Client: The target is steroid Delta-isomerase: MTFPAMPPAVLQFFRASRDGDAETWAAAFAEDGVFHDPIGTPPITGRTAIRDFIASVVPGFRPFLGLTPTHAHTVGNHVAVTWYGAAVTPTGKPVNWSGINVYELDDNGLIQEARAYFDPAVFKAQLDH

The starting nanobody is: QVQLQESGGGLVQPGGSLRLSCAASGFTLSLSFVSWVRQAPGEGREWVSDIFPNWGLTFYADSVKGRFTIARDNVKNTLYLLMDSLKSDDTAVYYCARRGAVGDNPFGGYDHWGQGTQVTVSS

This is the structural model for those sequences.
């Protein structure tokens, strides 16, 4: 299965997630880029804060398997992507979740804003059982 | 400069309760993976609990599940461990530790540790 066609920065977002590479993942964003992860939580503002957030998350799983895009649509500088996420908890339980991301790119093709739509309660229910 | 300072330990009877605090400075606690880890006398370190950055999902070791509650105060940049129904087996030094880049540590490696706070459960 191959990834759907996406602008380079969005492709980098998903590839870096599967590599667990916080530096490369955050580099997909503009310097002042904003990441809503998910919508409804405080947005993470700036490439450095995004990198630090990702670097704190990935080692908390054994392993973090990352995000796999399933469908993507691009209209101008806007991209909508459906995706599937997978990880294994520190106690060895498999975790699967899915969601939709909407991206806005800047004039240099970097992610200016990413908005993730998923319900963390579904993720927590898997960890609590 | 990253620093973690634990407090709130003490002597308590079995069945009692304590609240531990971990004051963080030099980084944003809500965007970081900070764990509670304990070490009983003569034992290795044991992961106890952590809270997922930003999302707020909580994880617990089986030995403390249902008795301990982790919480985070983003305004005070402080992590808490609320311990109820304490047992003698909970006697340990409790540390808060920030996860860093993966190294030789099988749990992803911790790049900063507090000095610890002693919890003693005895009648």
């Amino acid at each position: 299965m191959t990834f759907p066609a996406m602008p380079p920065a969005v492709l980098q977002f998903f590839r870096a997630s599967r590599d667990g590479d916080a530096e490369t993942w955050a580099a997909a964003f503009a310097e002042d880029g904003v990441f809503h992860d998910p919508i409804g939580t405080p947005p993470i503002t700036g490439r450095t804060a995004i990198r630090d957030f990702i670097a704190s998350v990935v080692p908390g799983f054994r392993p973090f398997l990352g995000l796999t895009p399933t469908h993507a649509h691009t209209v101008g500088n806007h991209v909508a992507v459906t995706w599937y996420g997978a990880a294994v908890t520190p106690t060895g339980k498999p975790v699967n979740w899915s969601g939709i991301n909407v991206y806005e790119l800047d004039d240099n093709g970097l992610i200016q804003e990413a908005r993730a739509y998923f319900d963390p309660a579904v993720f927590k229910a898997q960890l609590d059982h | 400069q990253v620093q973690l300072q634990e407090s709130g330990g003490g002597l308590v009877q079995p069945g009692g309760s304590l609240r531990l605090s971990c004051a963080a400075s030099g980084f944003t606690l809500s965007l970081s993976f900070v764990s509670w880890v304990r070490q009983a006398p003569g034992e290795g370190r044991e992961w106890v609990s952590d809270i997922f950055p930003n999302w707020g999902l909580t994880f617990y070791a089986d030995s403390v599940k249902g008795r301990f509650t982790i919480a985070r105060d983003n305004v005070k940049n402080t992590l808490y461990l609320l311990m109820d129904s304490l047992k003698s087996d909970d006697t340990a030094v409790y540390y808060c530790a920030r996860r860093g880049a993966v190294g030789d540590n099988p749990f992803g490696g911790y790049d900063h540790w507090g000095q610890g706070t002693q919890v003693t459960v005895s009648s």

How does it sit?

Consultant: All structures and binding outcomes here are predictions from modeled complexes, not measurements. Numbering is sequential along each chain.

CDR2 supplies most of the interface. Its Phe52, Pro53, Trp55 and Leu57 cover a hydrophobic patch formed by target Phe53, Val57, Phe61, Phe118, Pro120 and Phe123, while binder Asn54 and Trp55 hydrogen-bond to target Asp37. CDR1 and CDR3 meet the target's helical stretch around Ser56, Pro59 and Gly60.

Client: What does L29V/S30D do?

Consultant: L29V/S30D ranks worse than the start. Neither CDR1 residue had a stable contact, and the variant cannot be placed reliably, so contacts do not explain the loss.

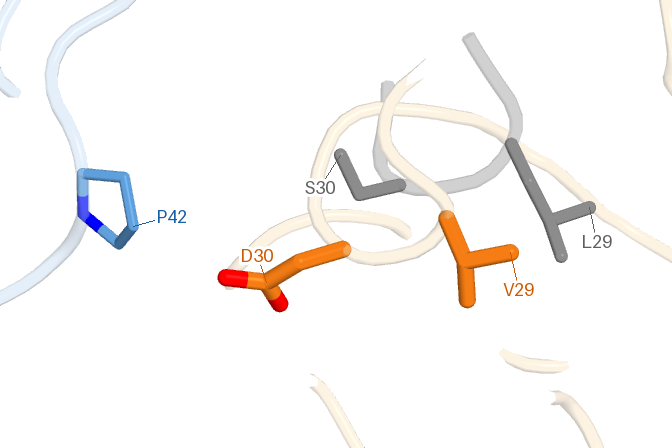
S30D and L29V near target Pro42, with old side chains gray, new ones orange and target residues blue. Only one of the repeated predictions is pictured each time, with dashes for its possible hydrogen bonds; the discussion ignores those that don't recur across predictions.

Client: And F33V/F59V/R99S?

Consultant: F33V/F59V/R99S is predicted to bind far more tightly and becomes the parent sequence. In CDR1, Val33 keeps phenylalanine's contacts with target Ser56 and Gly60, adding Val57 and a backbone hydrogen bond to Ser56. In CDR3, Ser99 hydrogen-bonds to target Ser56, whereas arginine rested on Gly60. Smaller side chains may let both loops approach the helix. Binder Val59 loses most of the contact with target Leu127, but no replacement can be judged alone.

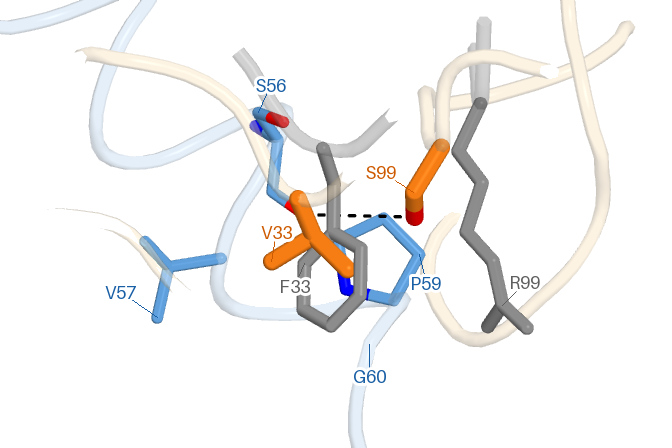
F33V and R99S beside target Ser56, Val57, Pro59 and Gly60.

Client: How does S32R/S99E/G100N fare?

Consultant: It ranks far worse. Binder Ser99 hydrogen-bonded to target Ser56, while binder Ser32 and Gly100 skimmed the helix. No dependable pose emerges; three larger side chains, two of them charged, may be hard to accommodate there.

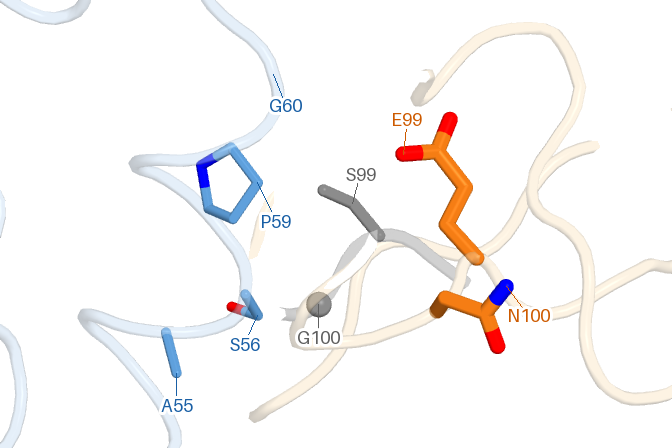
S99E and G100N with target Ala55, Ser56, Pro59 and Gly60.

Client: What about V33S/S99Y/G108E?

Consultant: This step is predicted to impair binding greatly, and its pose is uncertain. Serine offers less nonpolar surface than binder Val33 laid against the helix, tyrosine may crowd the hydrogen bonds to target Ser56, and glutamate adds charge where binder Gly108 brushed target Pro59. Any could contribute.

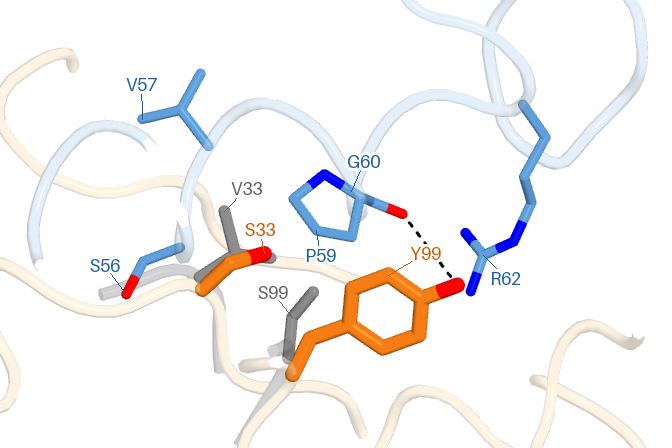
S99Y and V33S near target Ser56, Val57, Pro59, Gly60 and Arg62.

Client: And P53Q/S99H?

Consultant: P53Q/S99H is predicted to bind far more weakly. Binder Pro53 sat against target Phe53 and Val57, whereas polar glutamine finds no lasting contact. Binder His99 contacts the helix but trades the hydrogen bonds with target Ser56 for one to the Gly60 backbone. Binder Asn54 also loses target Thr41, suggesting that CDR2 shifts.

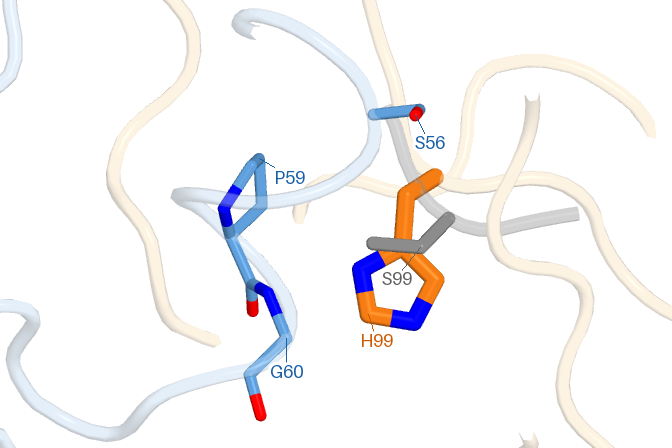
S99H beside target Ser56, Pro59 and Gly60.

Client: What happens with L31V/W55Y?

Consultant: The pair ranks worse. Binder Tyr55 still reaches target Asp37, Phe118 and Phe123, but lacks tryptophan's contacts with Val57 and Phe61. The smaller ring probably spans this hydrophobic patch less well. Binder Val31 also only grazes target Phe53, where leucine packed.

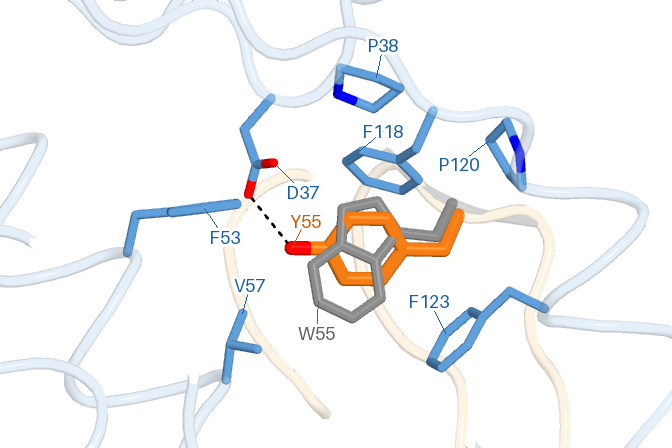
W55Y among target Asp37, Pro38, Val57, Phe118 and Phe123.

Client: And F52H/G100M?

Consultant: F52H/G100M ranks about the same, so the parent sequence stays. Binder His52 preserves the ring contacts with target Gly60 and Phe61. Binder Met100 meets target Ala55, and binder Ala101 gains a backbone hydrogen bond there, without a net benefit.

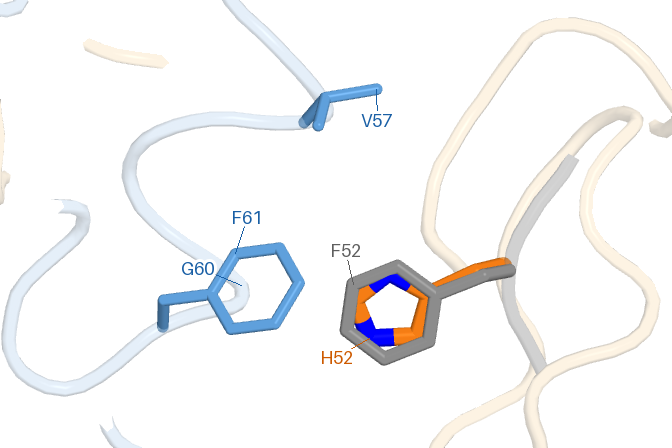
F52H with target Val57, Gly60 and Phe61.

Client: How about D50S/T58P?

Consultant: It ranks far worse. Both CDR2 residues touched the target only lightly, so the effect may be indirect: proline restricts the backbone and removes an amide hydrogen. Despite some new contacts elsewhere, binder Leu57 leaves target Phe61, and binder Ser99 loses its hydrogen bond to the backbone of target Ser56.

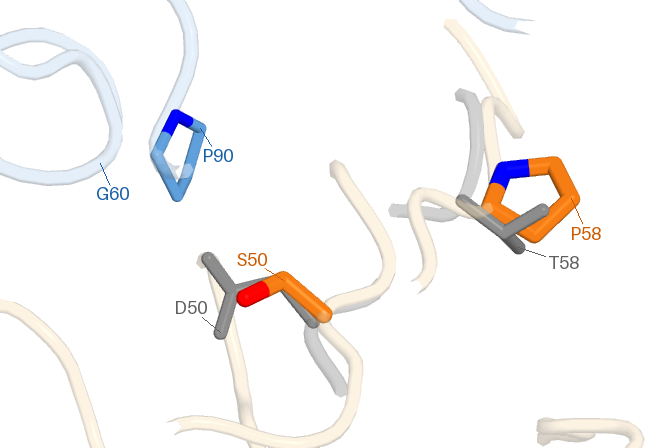
T58P and D50S near target Gly60 and Pro90.

Client: What does V59F/S99K do?

Consultant: V59F/S99K is predicted to improve binding and is carried forward. The restored binder Phe59 lies against target Thr89, Pro90, Thr91 and Leu127, a surface valine scarcely reached. Binder Lys99 keeps the backbone hydrogen bond to target Ser56, runs along Ser56, Pro59 and Gly60, and hydrogen-bonds to the Pro59 backbone. Both plausibly help by covering more surface.

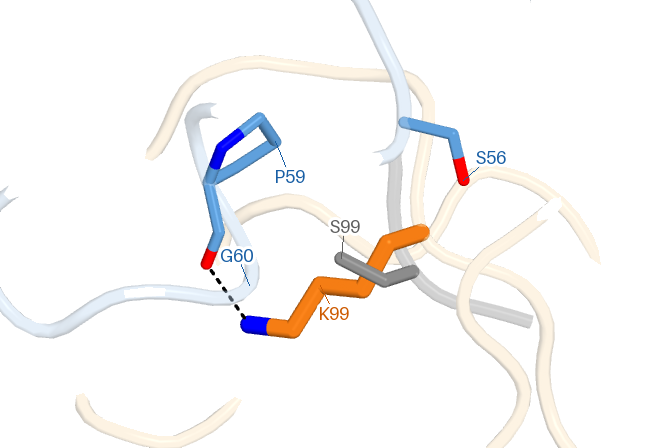
S99K beside target Ser56, Pro59 and Gly60.

Client: And N54Q/A101R?

Consultant: N54Q/A101R ranks better and becomes the parent sequence. Binder Gln54 retains asparagine's hydrogen bond to the backbone of target Asp37, adds bonds to Thr41 and the Pro42 backbone, and rests on target Phe53. Its extra methylene may bring the amide within reach of more of this loop. Binder Arg101, like alanine, only skims target Ala55 and Pro59, though a contribution cannot be excluded.

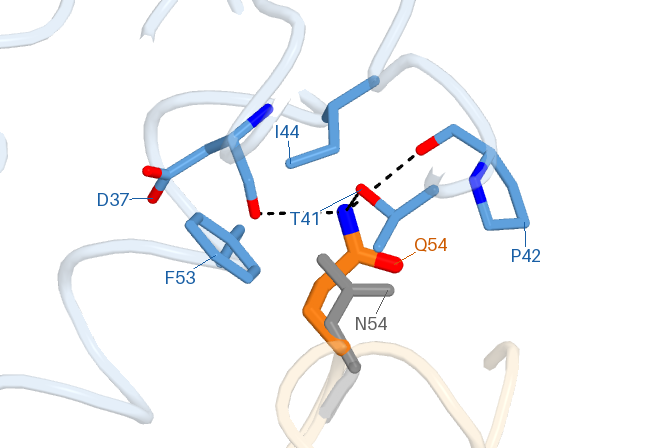
N54Q with target Asp37, Thr41, Pro42, Ile44 and Phe53.

Client: What about S32A/P53V?

Consultant: That variant is predicted to bind more weakly. Binder position 32 brushes target Ser56 either way, but valine loses proline's contacts with target Phe53 and Val57. Glutamine lost them too, which suggests that proline's shape matters beyond its hydrophobicity.

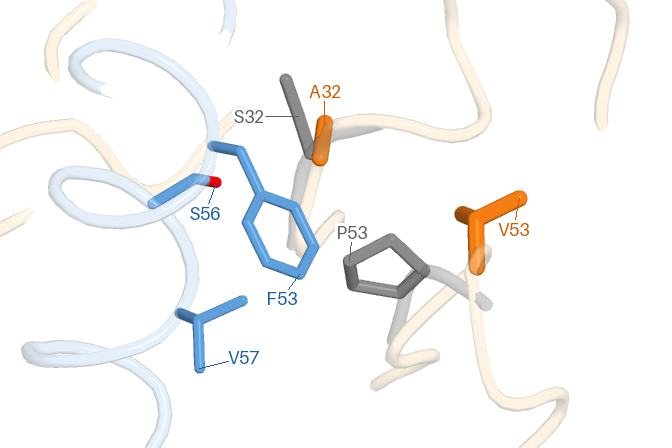
P53V and S32A near target Phe53, Ser56 and Val57.

Client: How does L31V/S32Y fare?

Consultant: L31V/S32Y ranks worse. Light CDR1 contacts become firmer, with Val31 on target Phe53 and Tyr32 on target Ser56. However, binder Gln54 loses its hydrogen bonds to target Asp37 and Thr41, and binder Trp55 exchanges target Phe53 for Phe123. Closer packing by one loop may displace its neighbor.

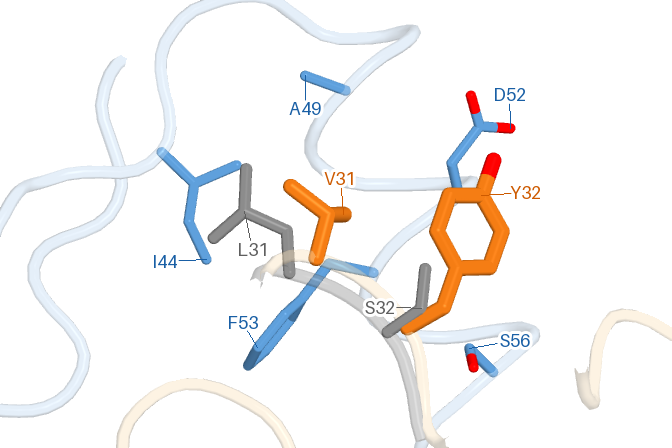
L31V and S32Y among target Ile44, Ala49, Asp52, Phe53 and Ser56.

Client: And F52L/V102L?

Consultant: This step is predicted to impair binding severely. Binder Phe52 bridged target Gly60, Phe61 and Pro90, while binder Val102 merely grazed target Gly20. Leucine may be a poor substitute for a flat ring, but without a reliable pose that remains an inference.

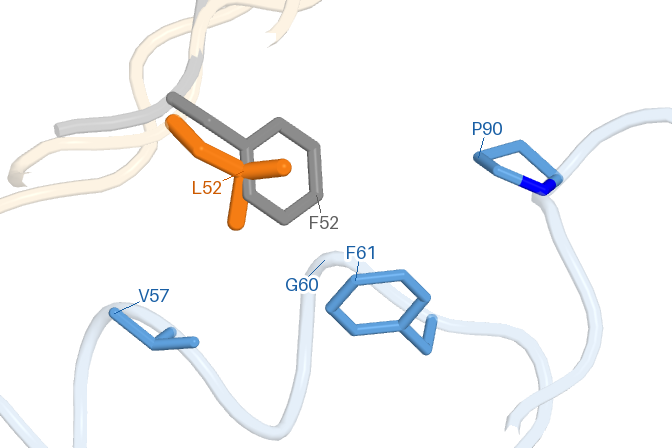
F52L beside target Val57, Gly60, Phe61 and Pro90.

Client: What happens with R98K/K99L?

Consultant: R98K/K99L ranks far worse, with no trustworthy placement. Binder Arg98 hardly touched target Ser56, though it may support CDR3. Leucine removes the charge that binder Lys99 held near the like-charged target Arg62, but its side chain cannot hydrogen-bond to the backbone of target Pro59.

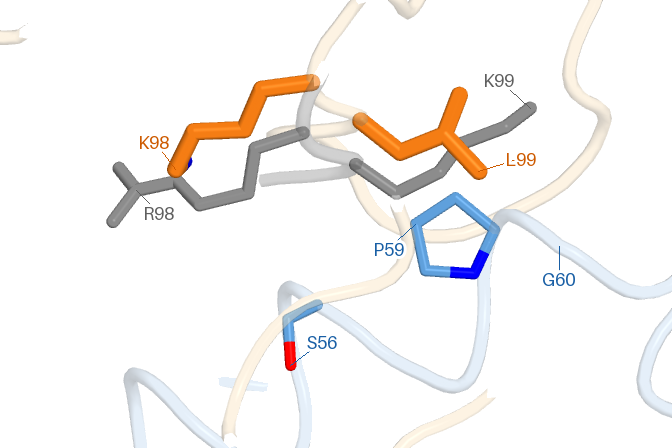
K99L and R98K near target Ser56, Pro59 and Gly60.

Client: And F52L/V102L/G109L?

Consultant: It is predicted to bind far more weakly than the parent sequence, and the complex is again uncertain. Binder Gly109 had no stable contact, and replacing it does not rescue the other two replacements. Loss of the binder's Phe52 ring remains a plausible cause, though never separated from V102L.

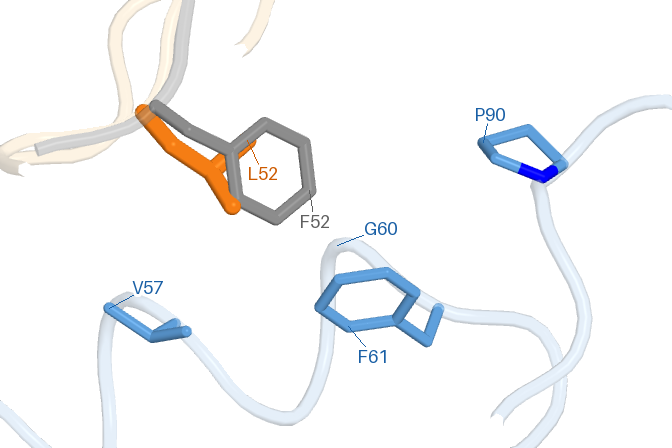
F52L with target Val57, Gly60, Phe61 and Pro90.

Client: Which design ranks best overall?

Consultant: The one carrying F33V/N54Q/R99K/A101R, with position 59 back to phenylalanine. It ranks far better than the start, and its interface is modeled with confidence: QVQLQESGGGLVQPGGSLRLSCAASGFTLSLSVVSWVRQAPGEGREWVSDIFPQWGLTFYADSVKGRFTIARDNVKNTLYLLMDSLKSDDTAVYYCARKGRVGDNPFGGYDHWGQGTQVTVSS

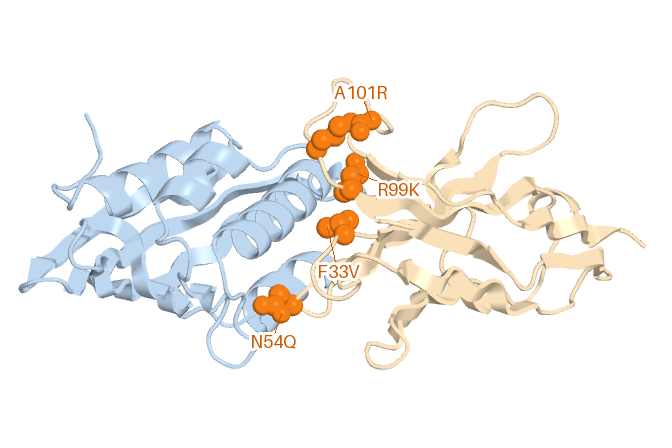
The final complex, with the target pale blue, the binder pale orange and side chains that differ from the start as orange spheres.

Client: What does this target want from a binder?

Consultant: The predictions favor a ring-rich CDR2 on the target's hydrophobic surface: binder Phe52 against target Phe61, with histidine apparently tolerated; binder Pro53 against target Phe53 and Val57; binder Trp55 across the aromatic patch; and binder Phe59, with framework Trp47, on the target's Pro90 loop. Binder Leu57 covers target Phe123, and binder Gln54 offers a long amide to the target's Asp37 to Pro42 loop.

At the target helix, they favor a compact, nonpolar binder Val33 and a flexible binder Lys99 that both packs and hydrogen-bonds.

They disfavor binders that replace Pro53, shrink Trp55, put leucine at 52 or proline at 58, or carry glutamate, tyrosine, histidine or leucine at 99. Each came with other replacements, so individual blame is tentative. They also caution against gaining CDR1 contacts at the expense of CDR2's hydrogen bonds.